The target is a DUF1934 domain-containing protein from Brevibacillus, and the sequence shown may be just one domain of it. Its site spans several β-strands and their connecting loops, mixing hydrophobic and polar side chains.

Target sequence: MQDVLLDLHSKQRSGGQLEEVTQRYHSKAVAKPSGWFFSYHESIGDVGEVRTVLKISDAEVTILRQGSLEMKQRFQSGVSTESIYHSPFGRFRMKVHTRRMQVTKEGNRPTAVDISYQLWLNDAYVGEVDLAFQLDWR

Starting minibinder, 67 residues: MERERERFRERQREKFRKIFAIMLKQYRKERGDDGEDDDDPEVLEKLSKFVSDFMYLIMGRPPDDLR

Co-folded model of the target and the binder:
Amino acid sequence: MQDVLLDLHSKQRSGGQLEEVTQRYHSKAVAKPSGWFFSYHESIGDVGEVRTVLKISDAEVTILRQGSLEMKQRFQSGVSTESIYHSPFGRFRMKVHTRRMQVTKEGNRPTAVDISYQLWLNDAYVGEVDLAFQLDWR
Amino acid sequence: MERERERFRERQREKFRKIFAIMLKQYRKERGDDGEDDDDPEVLEKLSKFVSDFMYLIMGRPPDDLR
């Protein structure tokens, strides 16, 4: 395993206006035939500790969260994916449509991932999200 | 600049209200409570915090001055 700094830039668009927030995580990176895996921990408000795995391949990016909540988001350009989000307040159908996904590499190692997606919750549109991951290989 | 920040905050409040309504509707449905409006204030407070956390995890962290 290798230590990699993971910067997450979150941008939300509504009516053309953007606001950016940056979070930094200490991740452990592992290469496998299917792609690179980055594991890190998030502590989030009243949700508590969440273990997160970011899987990066050329055609697909997956974010898996486990712990105080459990969910899986799969991103693939032009593809809609659905999952069930389990919470203390019920089970919610979450649909994600990936508008764009781009992985930037330096040699064999990913250095950036850019994802733009639309989100539905129980069939209601809730908005668009832009995520940008930067990976600082030490 | 302040007009843009205020409009962004208003849009985030609208998203919050929409997600809160969706989740509250589902909560009532799964509880088997078909109509009624006796929501426990403690439950509403917990749901409000949960919606904020959901927005953070799924849609990205809002700026600190929006909370």

The binder meets the site mainly through two helices. Every structure and binding effect here is computed, not measured. A script chooses the mutations and makes them on the template, the best design so far.

## Trial 1: positions 49, 54 and 57

The mutations are K to Y at position 49, F to M at 54 and L to E at 57. In helix 2, K49 rests on target D46, F54 on target Y85, M94 and L121, and L57 on target I44, R65 and L69.

Predicted direction of binding: sharply downward. No reliable pose emerges. Putting a charge beside target I44 and L69 may be costly, though the three effects cannot be separated.

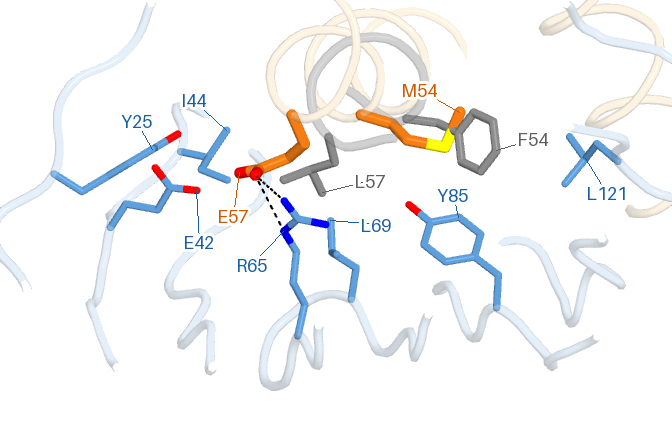
L57E and F54M near target I44, R65, L69 and Y85, with old side chains gray, new ones orange and target residues blue. The close-ups each come from a single predicted structure, whose polar contacts are dashed; the text counts only contacts that most of the models share.

## Trial 2: positions 8, 23 and 58

This trial changes F to I at position 8, M to S at 23 and I to L at 58. F8 touches target E19, M23 covers target F92 and L121, and I58 sits against target M71, M94 and L119.

With these in place, predicted binding falls. The binder's placement is uncertain. One possible reason is that serine is too small and polar to cover what M23 does.

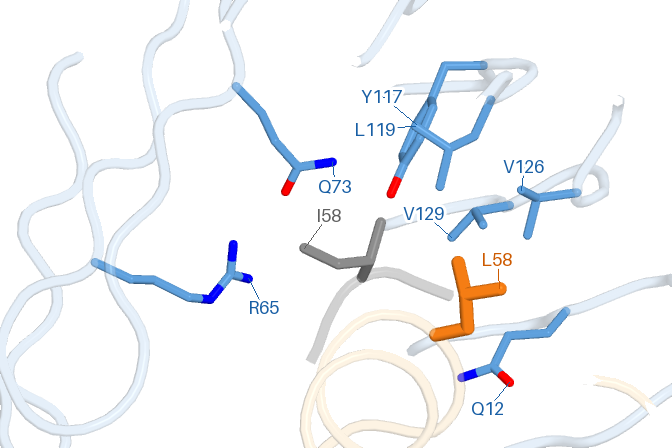
I58L near target Q73, Y117 and L119.

## Trial 3: positions 12 and 47

The mutations are Q to N at position 12 and L to N at 47. Binder Q12 hydrogen-bonds to the target's own Q12, and L47 leans on target F89.

Following this pair, the binder is expected to hold far less tightly. The model settles on no clear arrangement. Asparagine may be too short at 12, too polar at 47, or both.

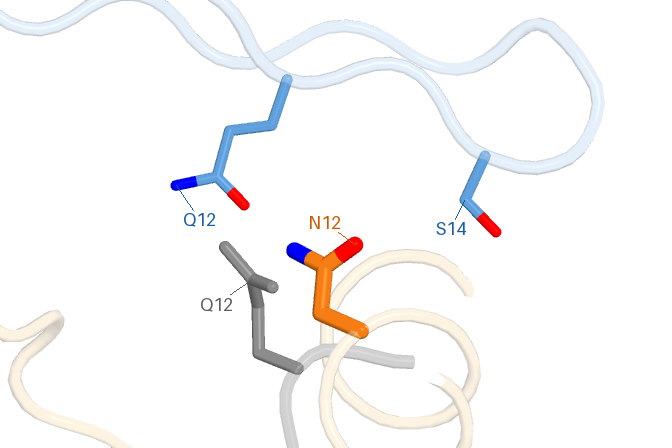
Q12N near target Q12 and S14, overlaid on the template's pose.

## Trial 4: positions 23, 47 and 60

Here the changes are M to Y at position 23, L to I at 47 and G to A at 60. M23 contacts target F92 and L121, L47 contacts target F89, and the G60 backbone bonds to target Q12.

If these are made, modelled binding is much poorer. Without a dependable pose, crowding by tyrosine and lost loop flexibility at 60 are only guesses.

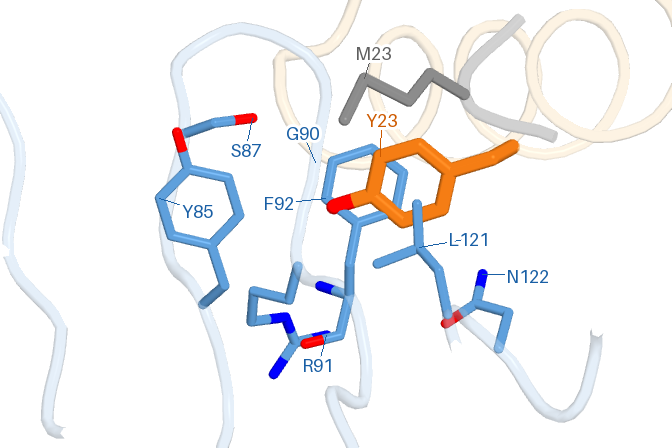
M23Y near target Y85, F92 and L121, overlaid on the template's pose.

## Trial 5: position 22

The single mutation is I to P at position 22. In helix 1, I22 nestles against target L121, N122 and A124.

Proline seems to diminish predicted affinity, and no convincing complex forms. Proline lacks the backbone NH that a helix needs, so it probably distorts helix 1 while also giving up isoleucine's packing.

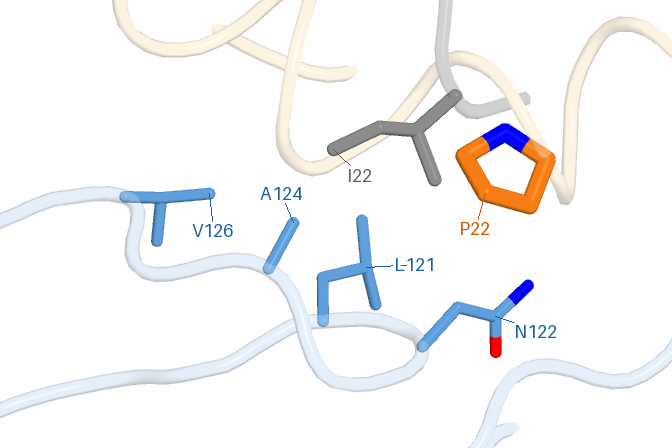
I22P near target L121, N122 and A124, overlaid on the template's pose.

## Trial 6: positions 19, 47 and 54

The mutations are I to L at position 19, L to T at 47 and F to L at 54. I19 touches target V126, L47 target F89, and F54 target Y85, M94 and L121.

Predicted direction of binding: essentially none, so the template stays. L19 and T47 keep their partners, while L54 retains only target Y85. The pose shifts, and binder K15 gains contacts with target V126 and E128 that may offset the losses.

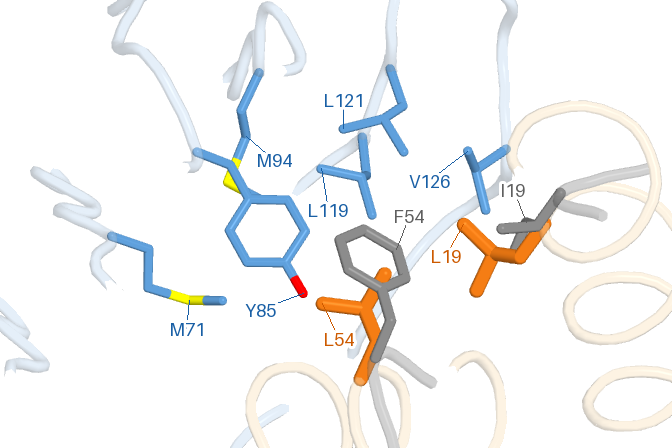
F54L and I19L near target Y85, M94, L121 and V126.

## Trial 7: positions 12 and 63

This trial changes Q to L at position 12 and P to Y at 63. Binder Q12 bonds to target Q12, while the loop residue P63 only grazes target E19.

With both in place, computed binding falls steeply, leaving no trustworthy pose. Leucine cannot make the side-chain hydrogen bond. That loss would fit trial 3 as well, although neither trial isolates position 12.

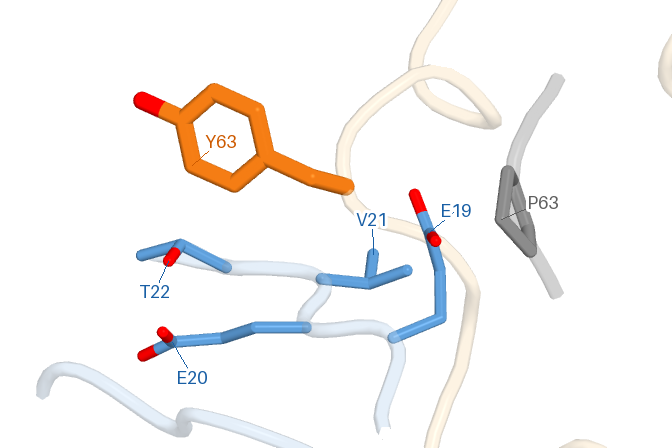
P63Y near target E19 and V21, overlaid on the template's pose.

## Trial 8: positions 19 and 50

The mutations are I to Y at position 19 and F to L at 50. I19 rests on target V126, and F50 lies against target Y85, S87, P88 and F89.

Following these changes, the binder is predicted to bind less tightly. Its position is unresolved. Tyrosine may be too bulky where leucine was tolerated, or position 50 may need a flat ring.

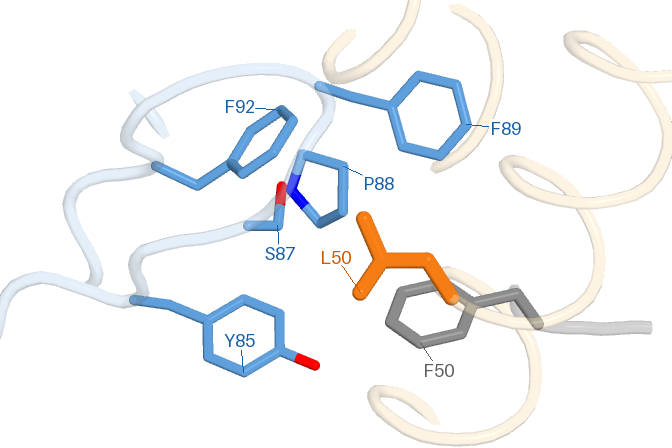
F50L near target Y85, S87, P88 and F89.

## Trial 9: position 22

The mutation is I to W at position 22, where isoleucine meets target L121, N122 and A124.

If tryptophan goes in, binding is predicted to be far poorer. No pose is well supported. The large indole probably does not fit, which together with the proline result suggests a need for a compact side chain that leaves the helix intact.

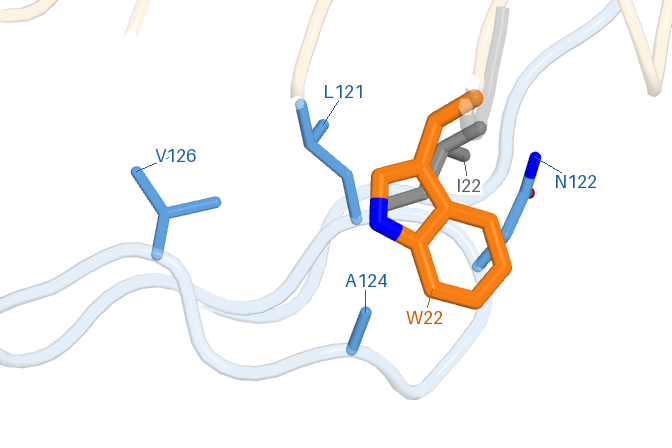
I22W near target L121, N122, A124 and V126.

## Trial 10: positions 27 and 57

The changes are Y to A at position 27 and L to F at 57. Y27 lies on target F89, and L57 fits among target I44, R65 and L69.

The pair seems to diminish predicted affinity greatly, and the docking is ambiguous. Alanine may leave target F89 uncovered, and phenylalanine may overfill leucine's space.

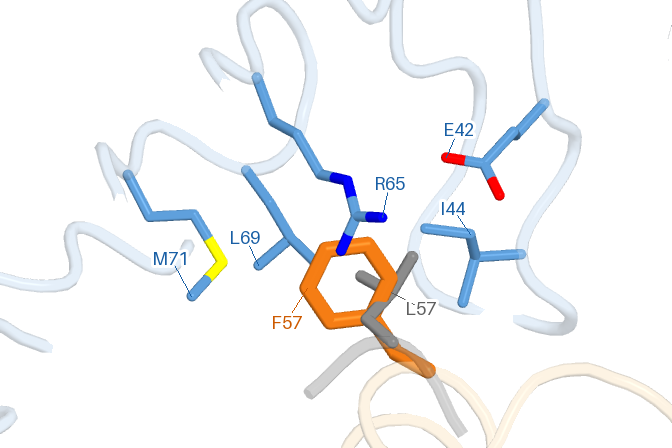
L57F near target I44, R65 and L69.

## Trial 11: positions 8, 58 and 64

The mutations are F to Y at position 8, I to Q at 58 and D to E at 64. F8 touches target E19, I58 packs against target M71, M94 and L119, and D64 has no lasting partner.

Predicted direction of binding: upward, making this the new template. Y8 adds contacts with target Q12 and S14. Q58 hydrogen-bonds to target Q73 while keeping target M94 and a backbone bond to target Y117. E64 stays free. Either the broader contact at 8 or the polar pairing at 58 could explain the gain.

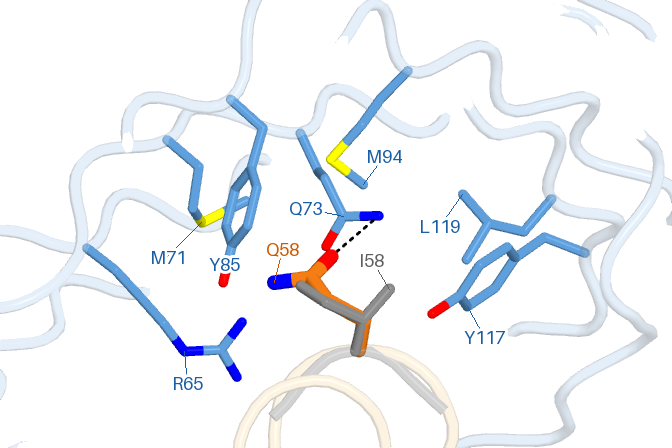
I58Q near target M71, Q73, M94 and Y117.

## Trial 12: positions 46 and 57

This trial changes K to A at position 46 and L to R at 57. K46 lies against target F89, and L57 against target I44, R65 and L69.

With these in place, predicted binding falls. The pose shifts and A46 scarcely reaches target F89. R57 bonds to target Y85 but loses target I44, and binder F54 leaves target L121. The new polar contacts apparently do not repay the lost packing.

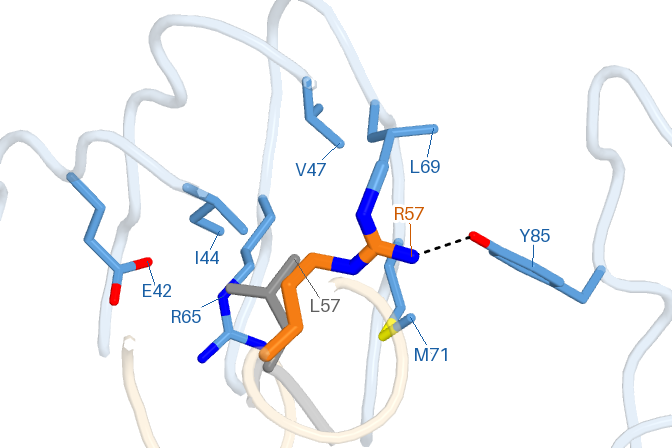
L57R near target I44, R65, L69 and Y85.

## Trial 13: position 50

The mutation is F to H at position 50. The phenyl ring currently contacts target V47, Y85, S87, P88 and F89.

Following this mutation, the binder is expected to bind more tightly, and it becomes the template. H50 touches fewer residues, but stays on target F89 and hydrogen-bonds to target Y85. Binder M23 also reaches that tyrosine. Histidine probably suits the spot by offering both a flat ring and a partner for the hydroxyl.

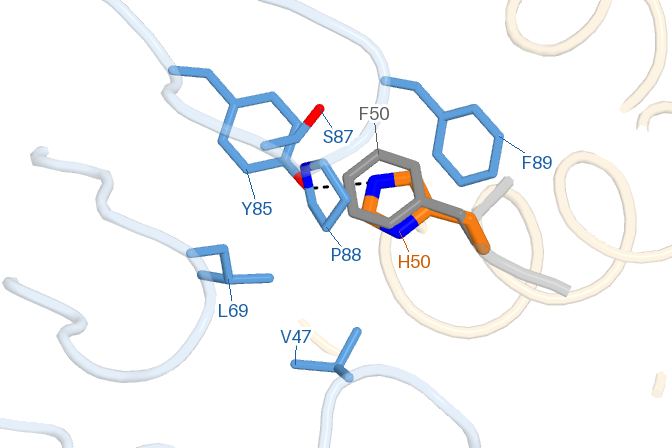
F50H near target Y85, S87, P88 and F89.

## Trial 14: positions 56 and 61

The mutations are Y to V at position 56 and R to P at 61. Y56 touches target Q23 and I44 and bonds to target Y25. R61 lies on target V21 and Q23, with a backbone bond to the latter.

If both are made, predicted binding is better, and both carry forward. V56 keeps only target I44, while P61 keeps its packing without the bond. Binder K18 regains a bond to the target Y125 backbone, but the contacts do not clearly explain the improvement.

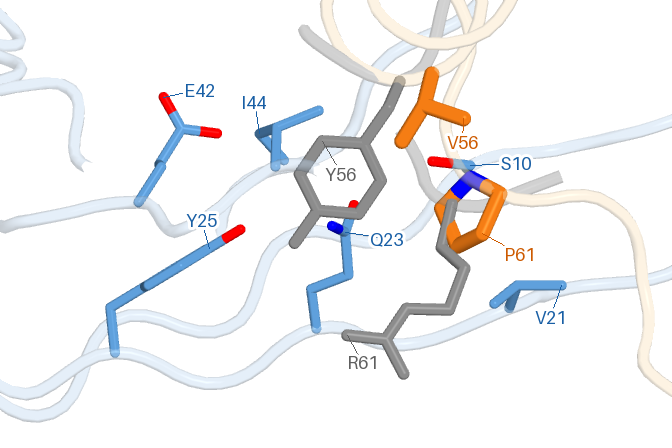
R61P and Y56V near target V21, Q23, Y25 and I44.

## Trial 15: positions 27, 59 and 61

The changes are Y to F at position 27, M to L at 59 and P to V at 61. Y27 contacts target F89, the M59 backbone bonds to target Q12, and P61 rests on target V21 and Q23.

The set seems to enhance predicted affinity and joins the template. F27 stays on target F89. L59 pairs backbone to backbone with target Q12 and packs against target V126, while V61 moves onto target Q12. Binder R5 and Y8 gain contacts with the loop around target G16. Closer engagement there may be the reason, though no one mutation can be credited.

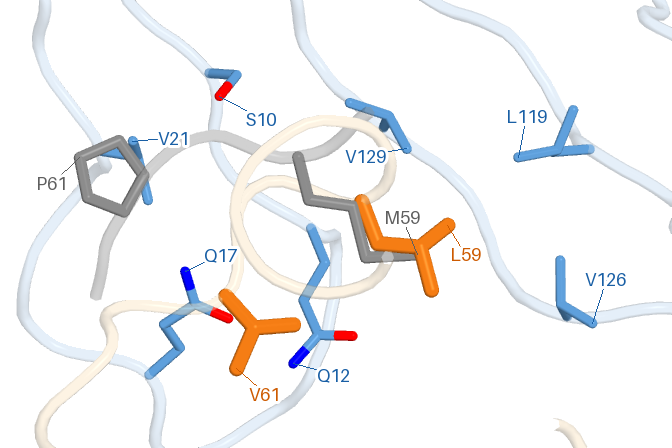
M59L and P61V near target Q12, V21 and V126.

## Trial 16: positions 48 and 49

The mutations are S to R at position 48 and K to R at 49. S48 has no stable target partner, and K49 just brushes target G45 and D46.

Predicted direction of binding: essentially none, so neither is kept. R48 remains free, and R49 forms a salt bridge with target D46. Water probably competes for this peripheral charge pair, leaving little net gain.

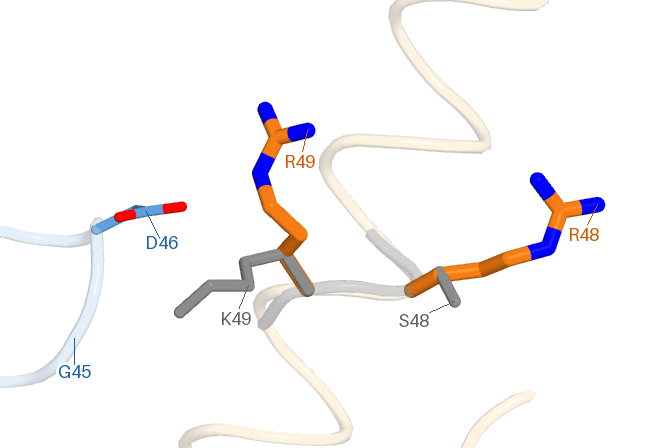
K49R and S48R near target G45 and D46.

## What the predictions favor

The best design comes from trial 15. It is predicted to bind far better than the start, with a confidently modelled interface.

Final sequence: MERERERYRERQREKFRKIFAIMLKQFRKERGDDGEDDDDPEVLEKLSKHVSDFMVLQLGVPPEDLR

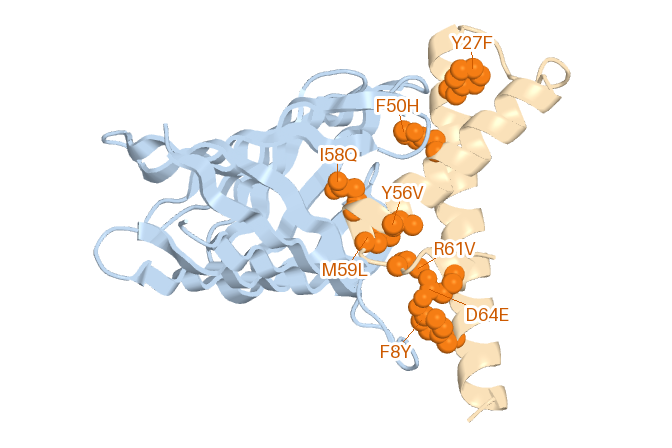
The final complex, with the target pale blue, the binder pale orange and side chains that differ from the start as orange spheres.

The predictions favor a hydrophobic center of moderately sized side chains. Binder I19, I22, M23, F54 and L59 cover target Y85, F92, L121 and V126, with L57 on target I44. Target F89 gathers binder F27, K46, L47 and H50.

Polar groups appear useful where they meet a specific partner: binder H50 with target Y85, Q58 with target Q73, Q12 and K15 with target Q12, and Y8 with target Q17. The histidine has the firmest support because it is tested alone. Compact valines at binder positions 56 and 61 belong to favored combinations, whereas extra arginines at 48 and 49 bring no predicted benefit.

The clearest things to avoid are proline and tryptophan at binder position 22. More tentatively, since other mutations accompany them, the predictions disfavor charged or aromatic residues at 57, serine or tyrosine at 23, and shortening or removing the amide at 12.